The target, an Actinomycetota protein containing an RNA polymerase sigma factor 70 region 4 type 2 domain: MGPLDRVVHDEEQALVRAAFDRLADEDRELLELRVVFGLDAQNVGEMLGKQAGAVRTAQSRALGRLRSNLQEVGG

The starting binder, a nanobody numbered sequentially along its chain: QVQLVESGGGLVQAGGSLRLSCAASGSTISDSIIGWYRQAPGKQRDFLAVILPGGRTDYADSVKGRFTISRDNAKNTAYLQMNSLKVEDTAVYYCAAWNFRRGGRLYWGQGTQVTVSS

Here is the predicted structure of the unmutated complex.
Amino acid sequence: MGPLDRVVHDEEQALVRAAFDRLADEDRELLELRVVFGLDAQNVGEMLGKQAGAVRTAQSRALGRLRSNLQEVGG
Amino acid sequence: QVQLVESGGGLVQAGGSLRLSCAASGSTISDSIIGWYRQAPGKQRDFLAVILPGGRTDYADSVKGRFTISRDNAKNTAYLQMNSLKVEDTAVYYCAAWNFRRGGRLYWGQGTQVTVSS
Repeated sequence: MGPLDRVVHDEEQALVRAAFDRLADEDRELLELRVVFGLDAQNVGEMLGKQAGAVRTAQSRALGRLRSNLQEVGG
Repeated sequence: QVQLVESGGGLVQAGGSLRLSCAASGSTISDSIIGWYRQAPGKQRDFLAVILPGGRTDYADSVKGRFTISRDNAKNTAYLQMNSLKVEDTAVYYCAAWNFRRGGRLYWGQGTQVTVSS
């Protein structure tokens, strides 16, 4: 599954945007850097003060929280 | 409609400097994440630098210390200052912008060629 569903630009998904808006700033920033900008875990780690392994773990957790938010906003 | 236009590329001798510009129209960039990338023929597009809305930056190891990303919100333009250029820096350079609150779409420029001669 492509993170944030990279095809979102082809259609409006207000629910995804709302779920993304509910993320804590750290989760949102991490997903933007890793998924949208495609930075590798080491680069993101340098920006965020984490080792690459911790970035990958944090990304997995941030995606889990995004999925939970999608279920909530979708009702 | 958001549009990004890169400029400032060209031919430069090794050891020289160039400043690339990424002028945005159709939206402000003050609350956007801006990145610079490059692509040499036959290669994948490589990350170079990123600047967050709050001003934090990061760089690929290959350009750290030589390249500087910056932003001038009054001119709605981002920059990549490239110093100590090497032949291996030859590529097409692209800027990209993202703001999830403005549609959550990643916008790319058309690219500007940088050629470094020995």

The site on the target was mostly helical. Its hydrophobic residues were V16, F20, L33, V36, F37, M47, L48 and, in a loop, L39. Among them lay the acidic D21, E29, E32 and E46, the basic R17 and R28, and the polar Q13 and N43. All structures and outcomes described here were predicted by computer, and none was measured.

The starting nanobody could not be placed on the target with confidence, so its residues had no known contacts. The first mutant carried W98F in CDR3. It scored level with the start, and its position remained uncertain. Trading one aromatic ring system for a smaller one made no evident difference on its own.

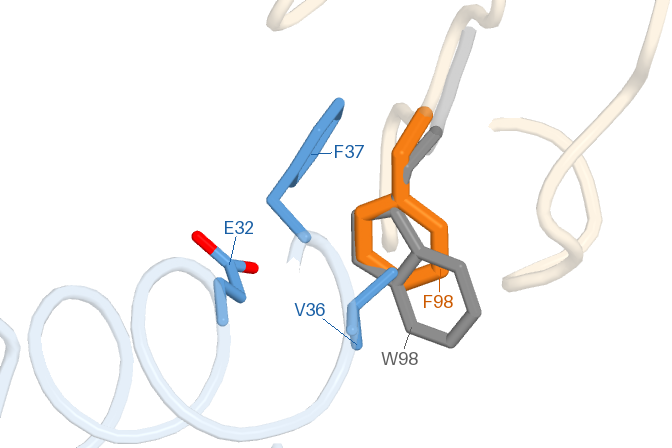
W98F near target E32, V36 and F37, with the old side chain in gray, the new one in orange and target residues in blue. Dashes in these pictures mark polar contacts in a single prediction; the discussion ignores those that don't recur across predictions.

The next mutant combined V50P in CDR2 with R105M in CDR3. It was expected to reduce affinity, and it too lacked a dependable pose. Proline removes a backbone NH and can disturb a β-strand, while methionine removes a charge, but either substitution could have been responsible.

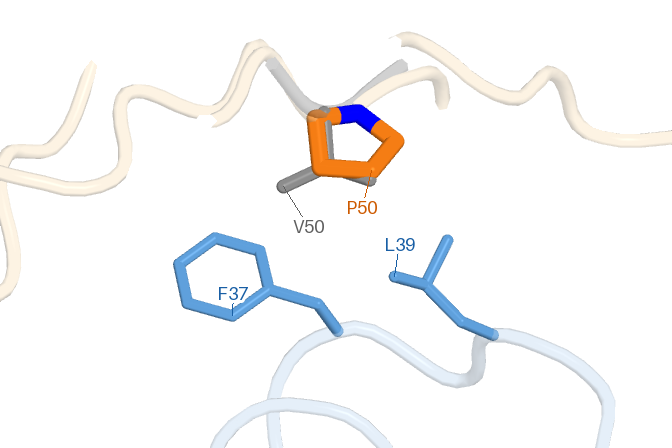
V50P near target F37 and L39, with the old binder laid onto the new pose.

R105G was then tried alone, again at a position with no established partner. This mutant scored below the start and found no settled placement. The arginine may have contributed through its charge or by restraining the loop, since glycine offers neither.

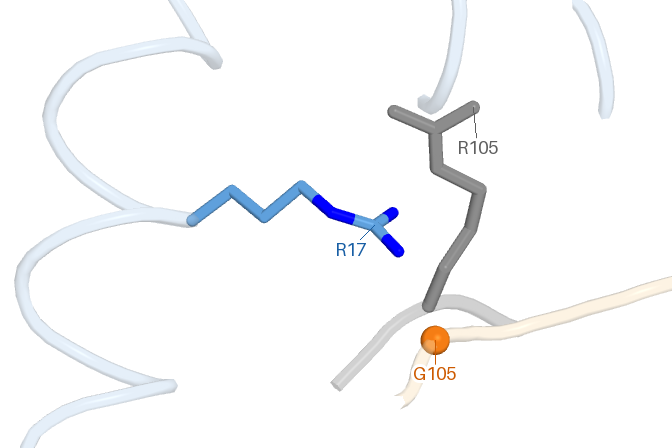
R105G near target R17, with the old binder superimposed on the new pose.

I33H in CDR1 came together with W98I in CDR3, replacing two hydrophobic residues whose partners were unknown. The pair was expected to reduce affinity. One position had become more polar and the other had lost its rings, but there were no trustworthy contacts to show which mattered.

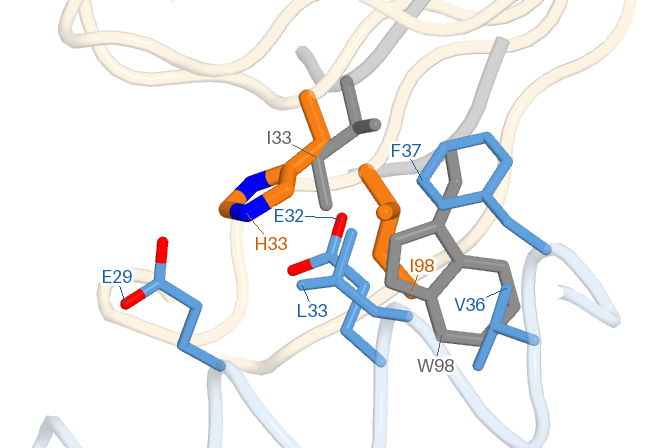
W98I and I33H with target E29, E32, L33, V36 and F37.

V50S and Y59Q put polar, non-aromatic side chains at two CDR2 positions. Predicted affinity was essentially unchanged, and the placement stayed uncertain. Tolerance in a binder without a defined interface says little about what a position would need within one.

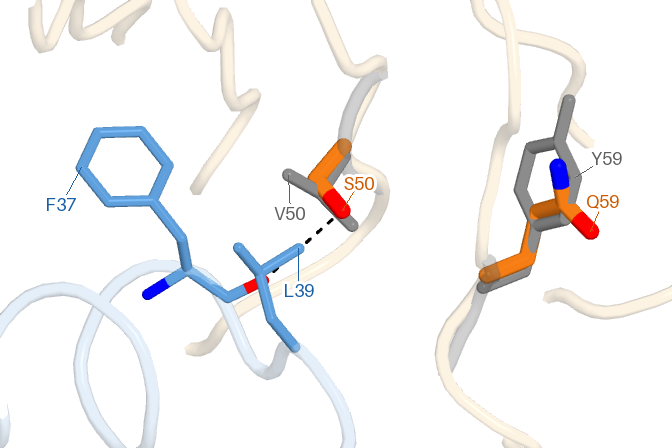
V50S and Y59Q near target F37 and L39, with the old binder laid onto the new pose.

Another mutant paired R56F in CDR2 with L106T in CDR3. It scored below the start, again without a reliable pose. It had lost both a positive charge and some hydrophobic bulk in CDR3, and the two effects could not be separated.

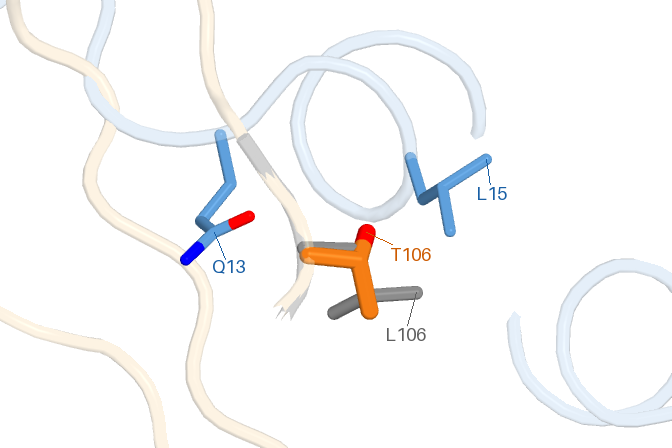
L106T near target Q13 and L15, with the old binder superimposed on the new pose.

L52F in CDR2 and F100L in CDR3 exchanged an aliphatic and an aromatic side chain between the loops. The result was on a par with the start. Both positions remained hydrophobic, and no convincing binding mode emerged.

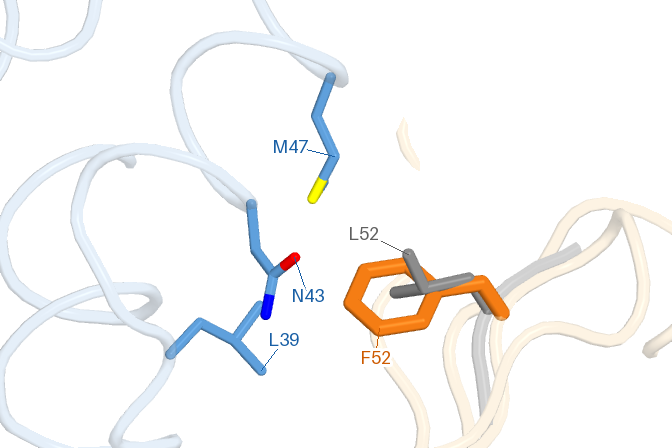
L52F near target L39, N43 and M47, with the old binder laid onto the new pose.

W98F returned, this time with L52R. The combination was expected to reduce affinity and gave no credible placement. Because W98F alone had been neutral, the arginine at 52 was the likelier cause, although no contacts were available to explain why.

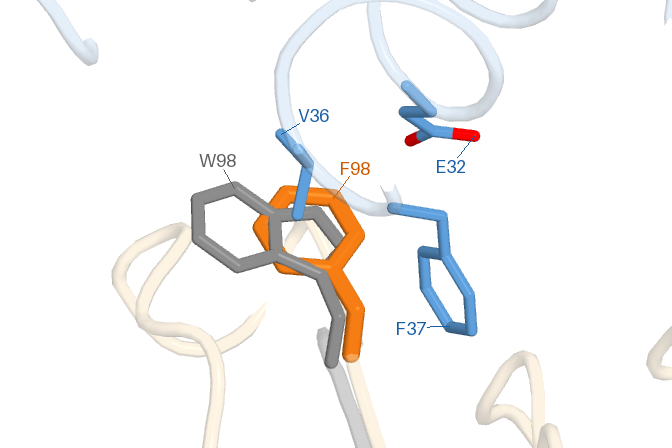
W98F with target E32, V36 and F37.

R56L and R105S removed an arginine each from CDR2 and CDR3. This mutant scored below the start, and its pose was also unresolved. All three replacements of R105 had now appeared in lower-scoring mutants, though only the glycine had been tested alone.

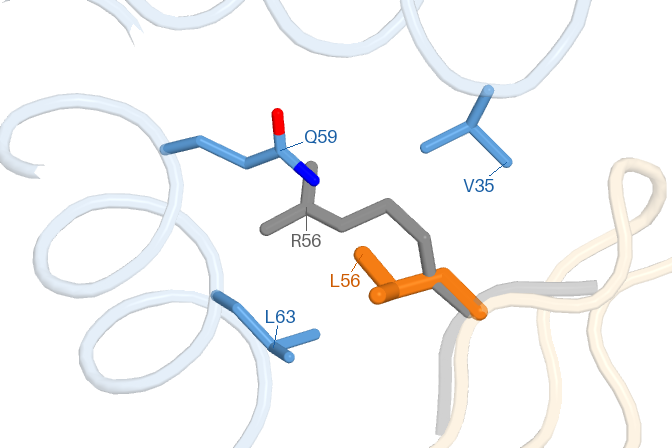
R56L near target V35, Q59 and L63, with the old binder superimposed on the new pose.

W98F was next paired with G104L, both in CDR3 and neither at a position with known contacts. This mutant was expected to enhance affinity, and it became the best design so far. The nanobody now had a defined pose, with F98 against target E32, V36 and F37, and L104 against target V16 and R17.

Since W98F alone had changed little, adding the leucine appeared to make the difference, though it may have needed F98 alongside. Leucine supplies a nonpolar surface that glycine lacks, suited to a valine and to the aliphatic stem of an arginine. It may also have narrowed the range of shapes open to the loop.

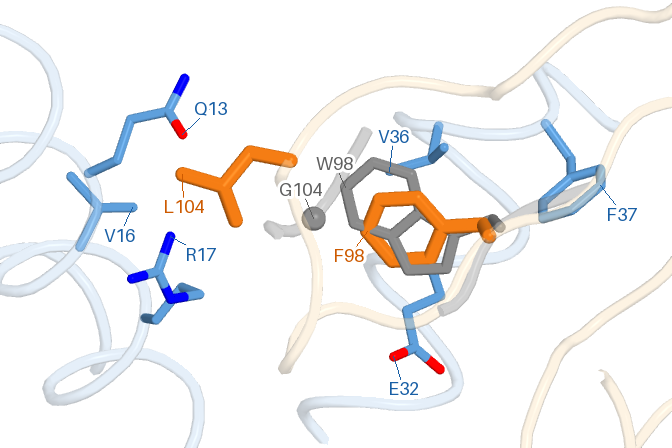
W98F and G104L with target Q13, V16, R17, E32, V36 and F37.

On that background, L106N replaced a CDR3 leucine that rested against target V36 and F37. The mutant scored far below the best design so far, and the defined pose was lost. Asparagine is close to leucine in size but carries a polar amide. The likely lesson was that this hydrophobic patch needed a nonpolar partner, because burying an amide without hydrogen bonds is costly.

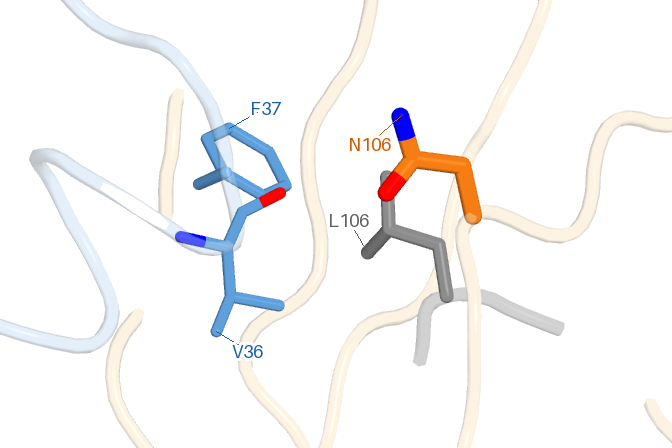
L106N with target V36 and F37.

I33T and I34L altered neighbouring CDR1 residues. Binder I33 had lain against target E32 and F37, while I34 only grazed F37. The pair was expected to enhance affinity, and both substitutions were carried forward. T33 kept the contact with target F37 and formed a hydrogen bond to E32, whereas L34 remained marginal. Threonine plausibly suited this boundary by offering a methyl group to a ring and a hydroxyl to a carboxylate, but neither substitution was tested alone.

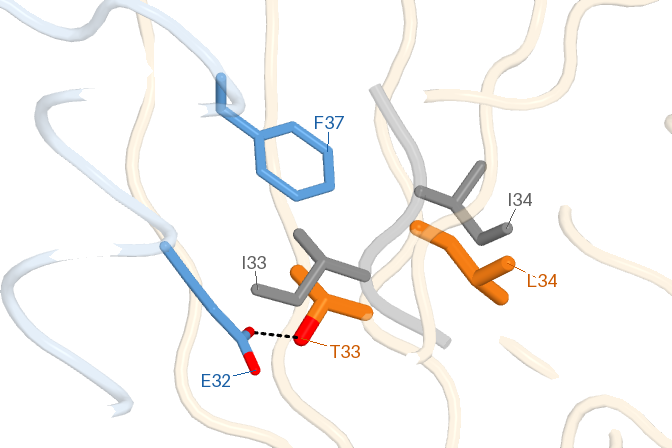
I33T and I34L with target E32 and F37.

F100S and L106I followed in CDR3. Binder F100 had touched target F20, D21 and R28, and L106 had touched V36 and F37. This mutant was expected to reduce affinity sharply. S100 still reached target F20 and R28 but not D21, and I106 kept only V36. The salt bridge from binder R101 to target D21 also disappeared. Loss of the large ring, the altered branching at 106, or both probably loosened the fit of the loop.

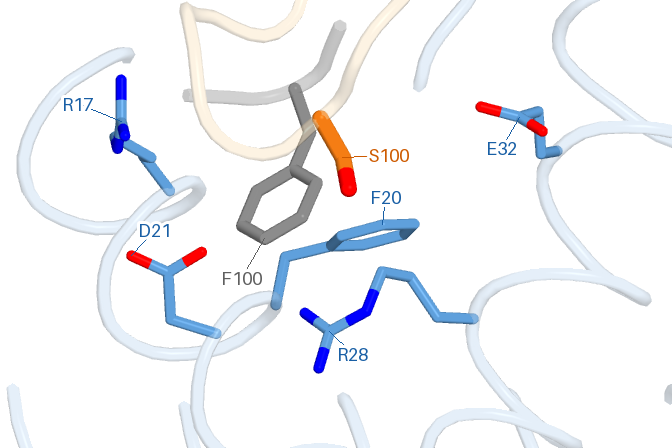
F100S with target R17, F20, D21, R28 and E32.

G35Q was combined with F100Y. Binder G35, in CDR1, had only brushed target F37, while F100 lay against F20, D21 and R28. The mutant scored far below the best design so far. Y100 retained those contacts and added a hydrogen bond to D21, and Q35 pressed against target F37.

Elsewhere, however, binder T33 lost its hydrogen bond to E32, binder Y37 lost its bond to the backbone of target F37, and binder V50 lost contact with that same residue. Losses clustered around F37 suggested crowding by the glutamine, though the tyrosine could not be cleared. New local contacts can cost more than they bring.

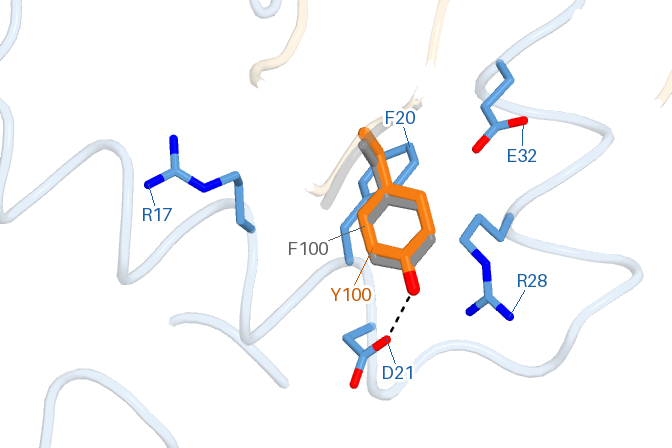
F100Y with target R17, F20, D21, R28 and E32.

R56Y and G103W introduced two large aromatics. Binder R56 had donated a hydrogen bond to the backbone of target M47, and G103 had made slight contact with R17. A large reduction in affinity was expected, and the nanobody could no longer be placed reliably. Tyrosine may have failed to replace the arginine's bond, or tryptophan may have been too bulky for that part of CDR3.

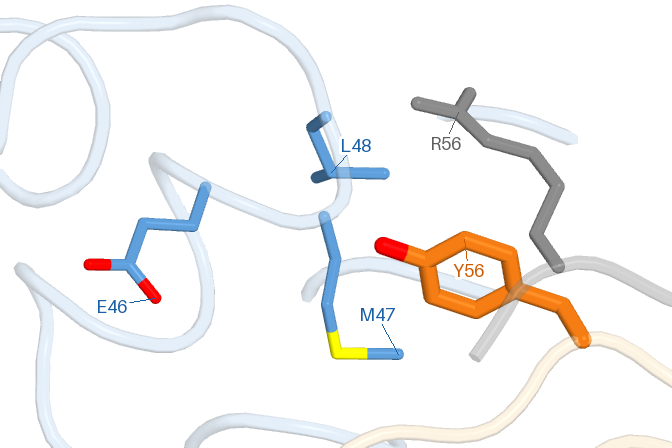
R56Y with target E46, M47 and L48.

L34G and F98P came next. Binder L34 lay at the fringe of target F37, and F98 touched E32, V36 and F37. This mutant fell far below the best design so far, and its pose shifted. G34 stayed marginal and P98 reached only F37. Binder F100 moved onto target V36 and away from D21 and R28, and the salt bridge between binder K64 and target E46 broke. Proline probably could not fill the ring's place, while glycine may have weakened the support beneath CDR1.

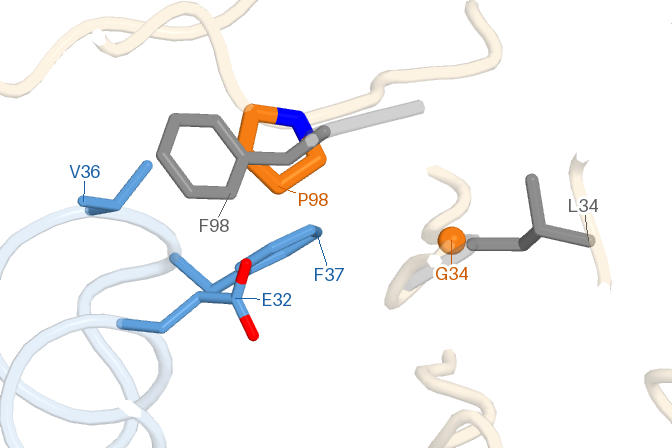
F98P and L34G with target E32, V36 and F37.

D58T changed a CDR2 aspartate that touched target N43 and M47 and sat close to the like-charged E46. The mutant was expected to enhance affinity and became the best design so far. T58 kept the contact with M47, though not with N43. As a single substitution it had a clear claim to the gain, most likely by removing repulsion from E46 while offering a methyl group to the methionine.

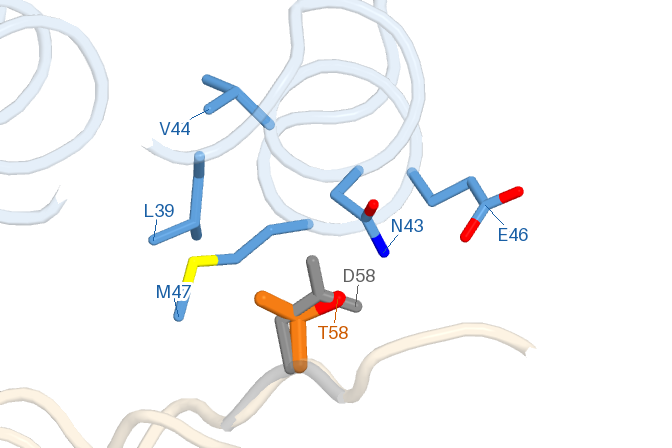
D58T with target L39, N43, V44, E46 and M47.

G103D placed an acid in CDR3, where the glycine had just skimmed target R17. Predicted affinity stayed about the same, and the substitution was not kept. D103 made only glancing contact with target Q13 and R17. No salt bridge formed, which suggested that an opposite charge nearby achieves little without suitable geometry.

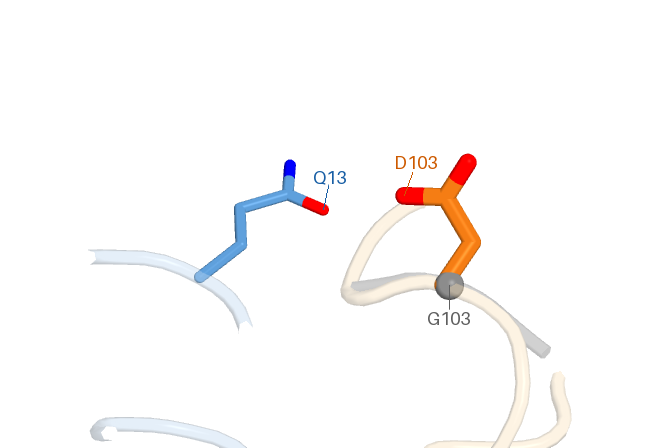
G103D near target Q13.

The best design overall carried I33T, I34L, D58T, W98F and G104L. It scored far above the start, and its interface was predicted with moderate confidence.

Its sequence: QVQLVESGGGLVQAGGSLRLSCAASGSTISDSTLGWYRQAPGKQRDFLAVILPGGRTTYADSVKGRFTISRDNAKNTAYLQMNSLKVEDTAVYYCAAFNFRRGLRLYWGQGTQVTVSS

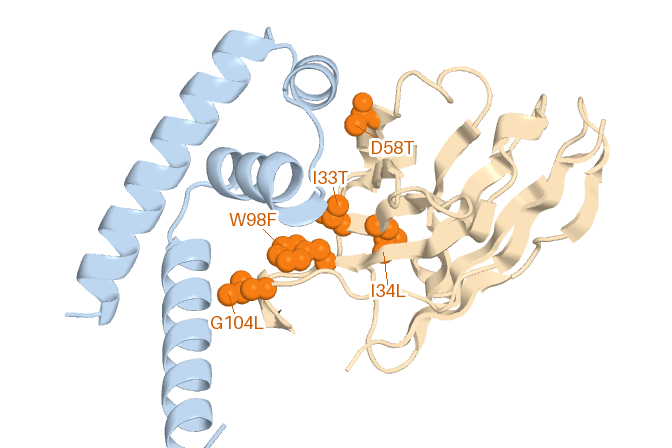
The final complex, with the target in pale blue, the binder in pale orange and side chains that differ from the start as orange spheres.

The predictions favored a binder that covered the target's hydrophobic surface around V36 and F37. Binder F98 and L106 met both residues, and V50 and L52 extended the cover over target L33 and M47, with framework F47 against target L39. Further along, the favored design had an aromatic ring at 100 against target F20 and a nonpolar side chain at 104 against V16 and R17.

Polar groups were favored where they had a specific partner. Binder T33 bonded to target E32, binder Y37 to the backbone of target F37, and the backbone of binder Y59 to target N43. Binder R101 and K64 formed salt bridges with target D21 and E46. Position 58 preferred a small neutral residue to an acid, and binder D61 remained an untested like charge near E46.

The predictions argued most clearly against a polar amide at binder position 106 and an acid at 58. On the weaker evidence of paired substitutions, they also discouraged losing the rings at 98 and 100, adding bulk at 35, and placing large aromatics at 56 and 103 together.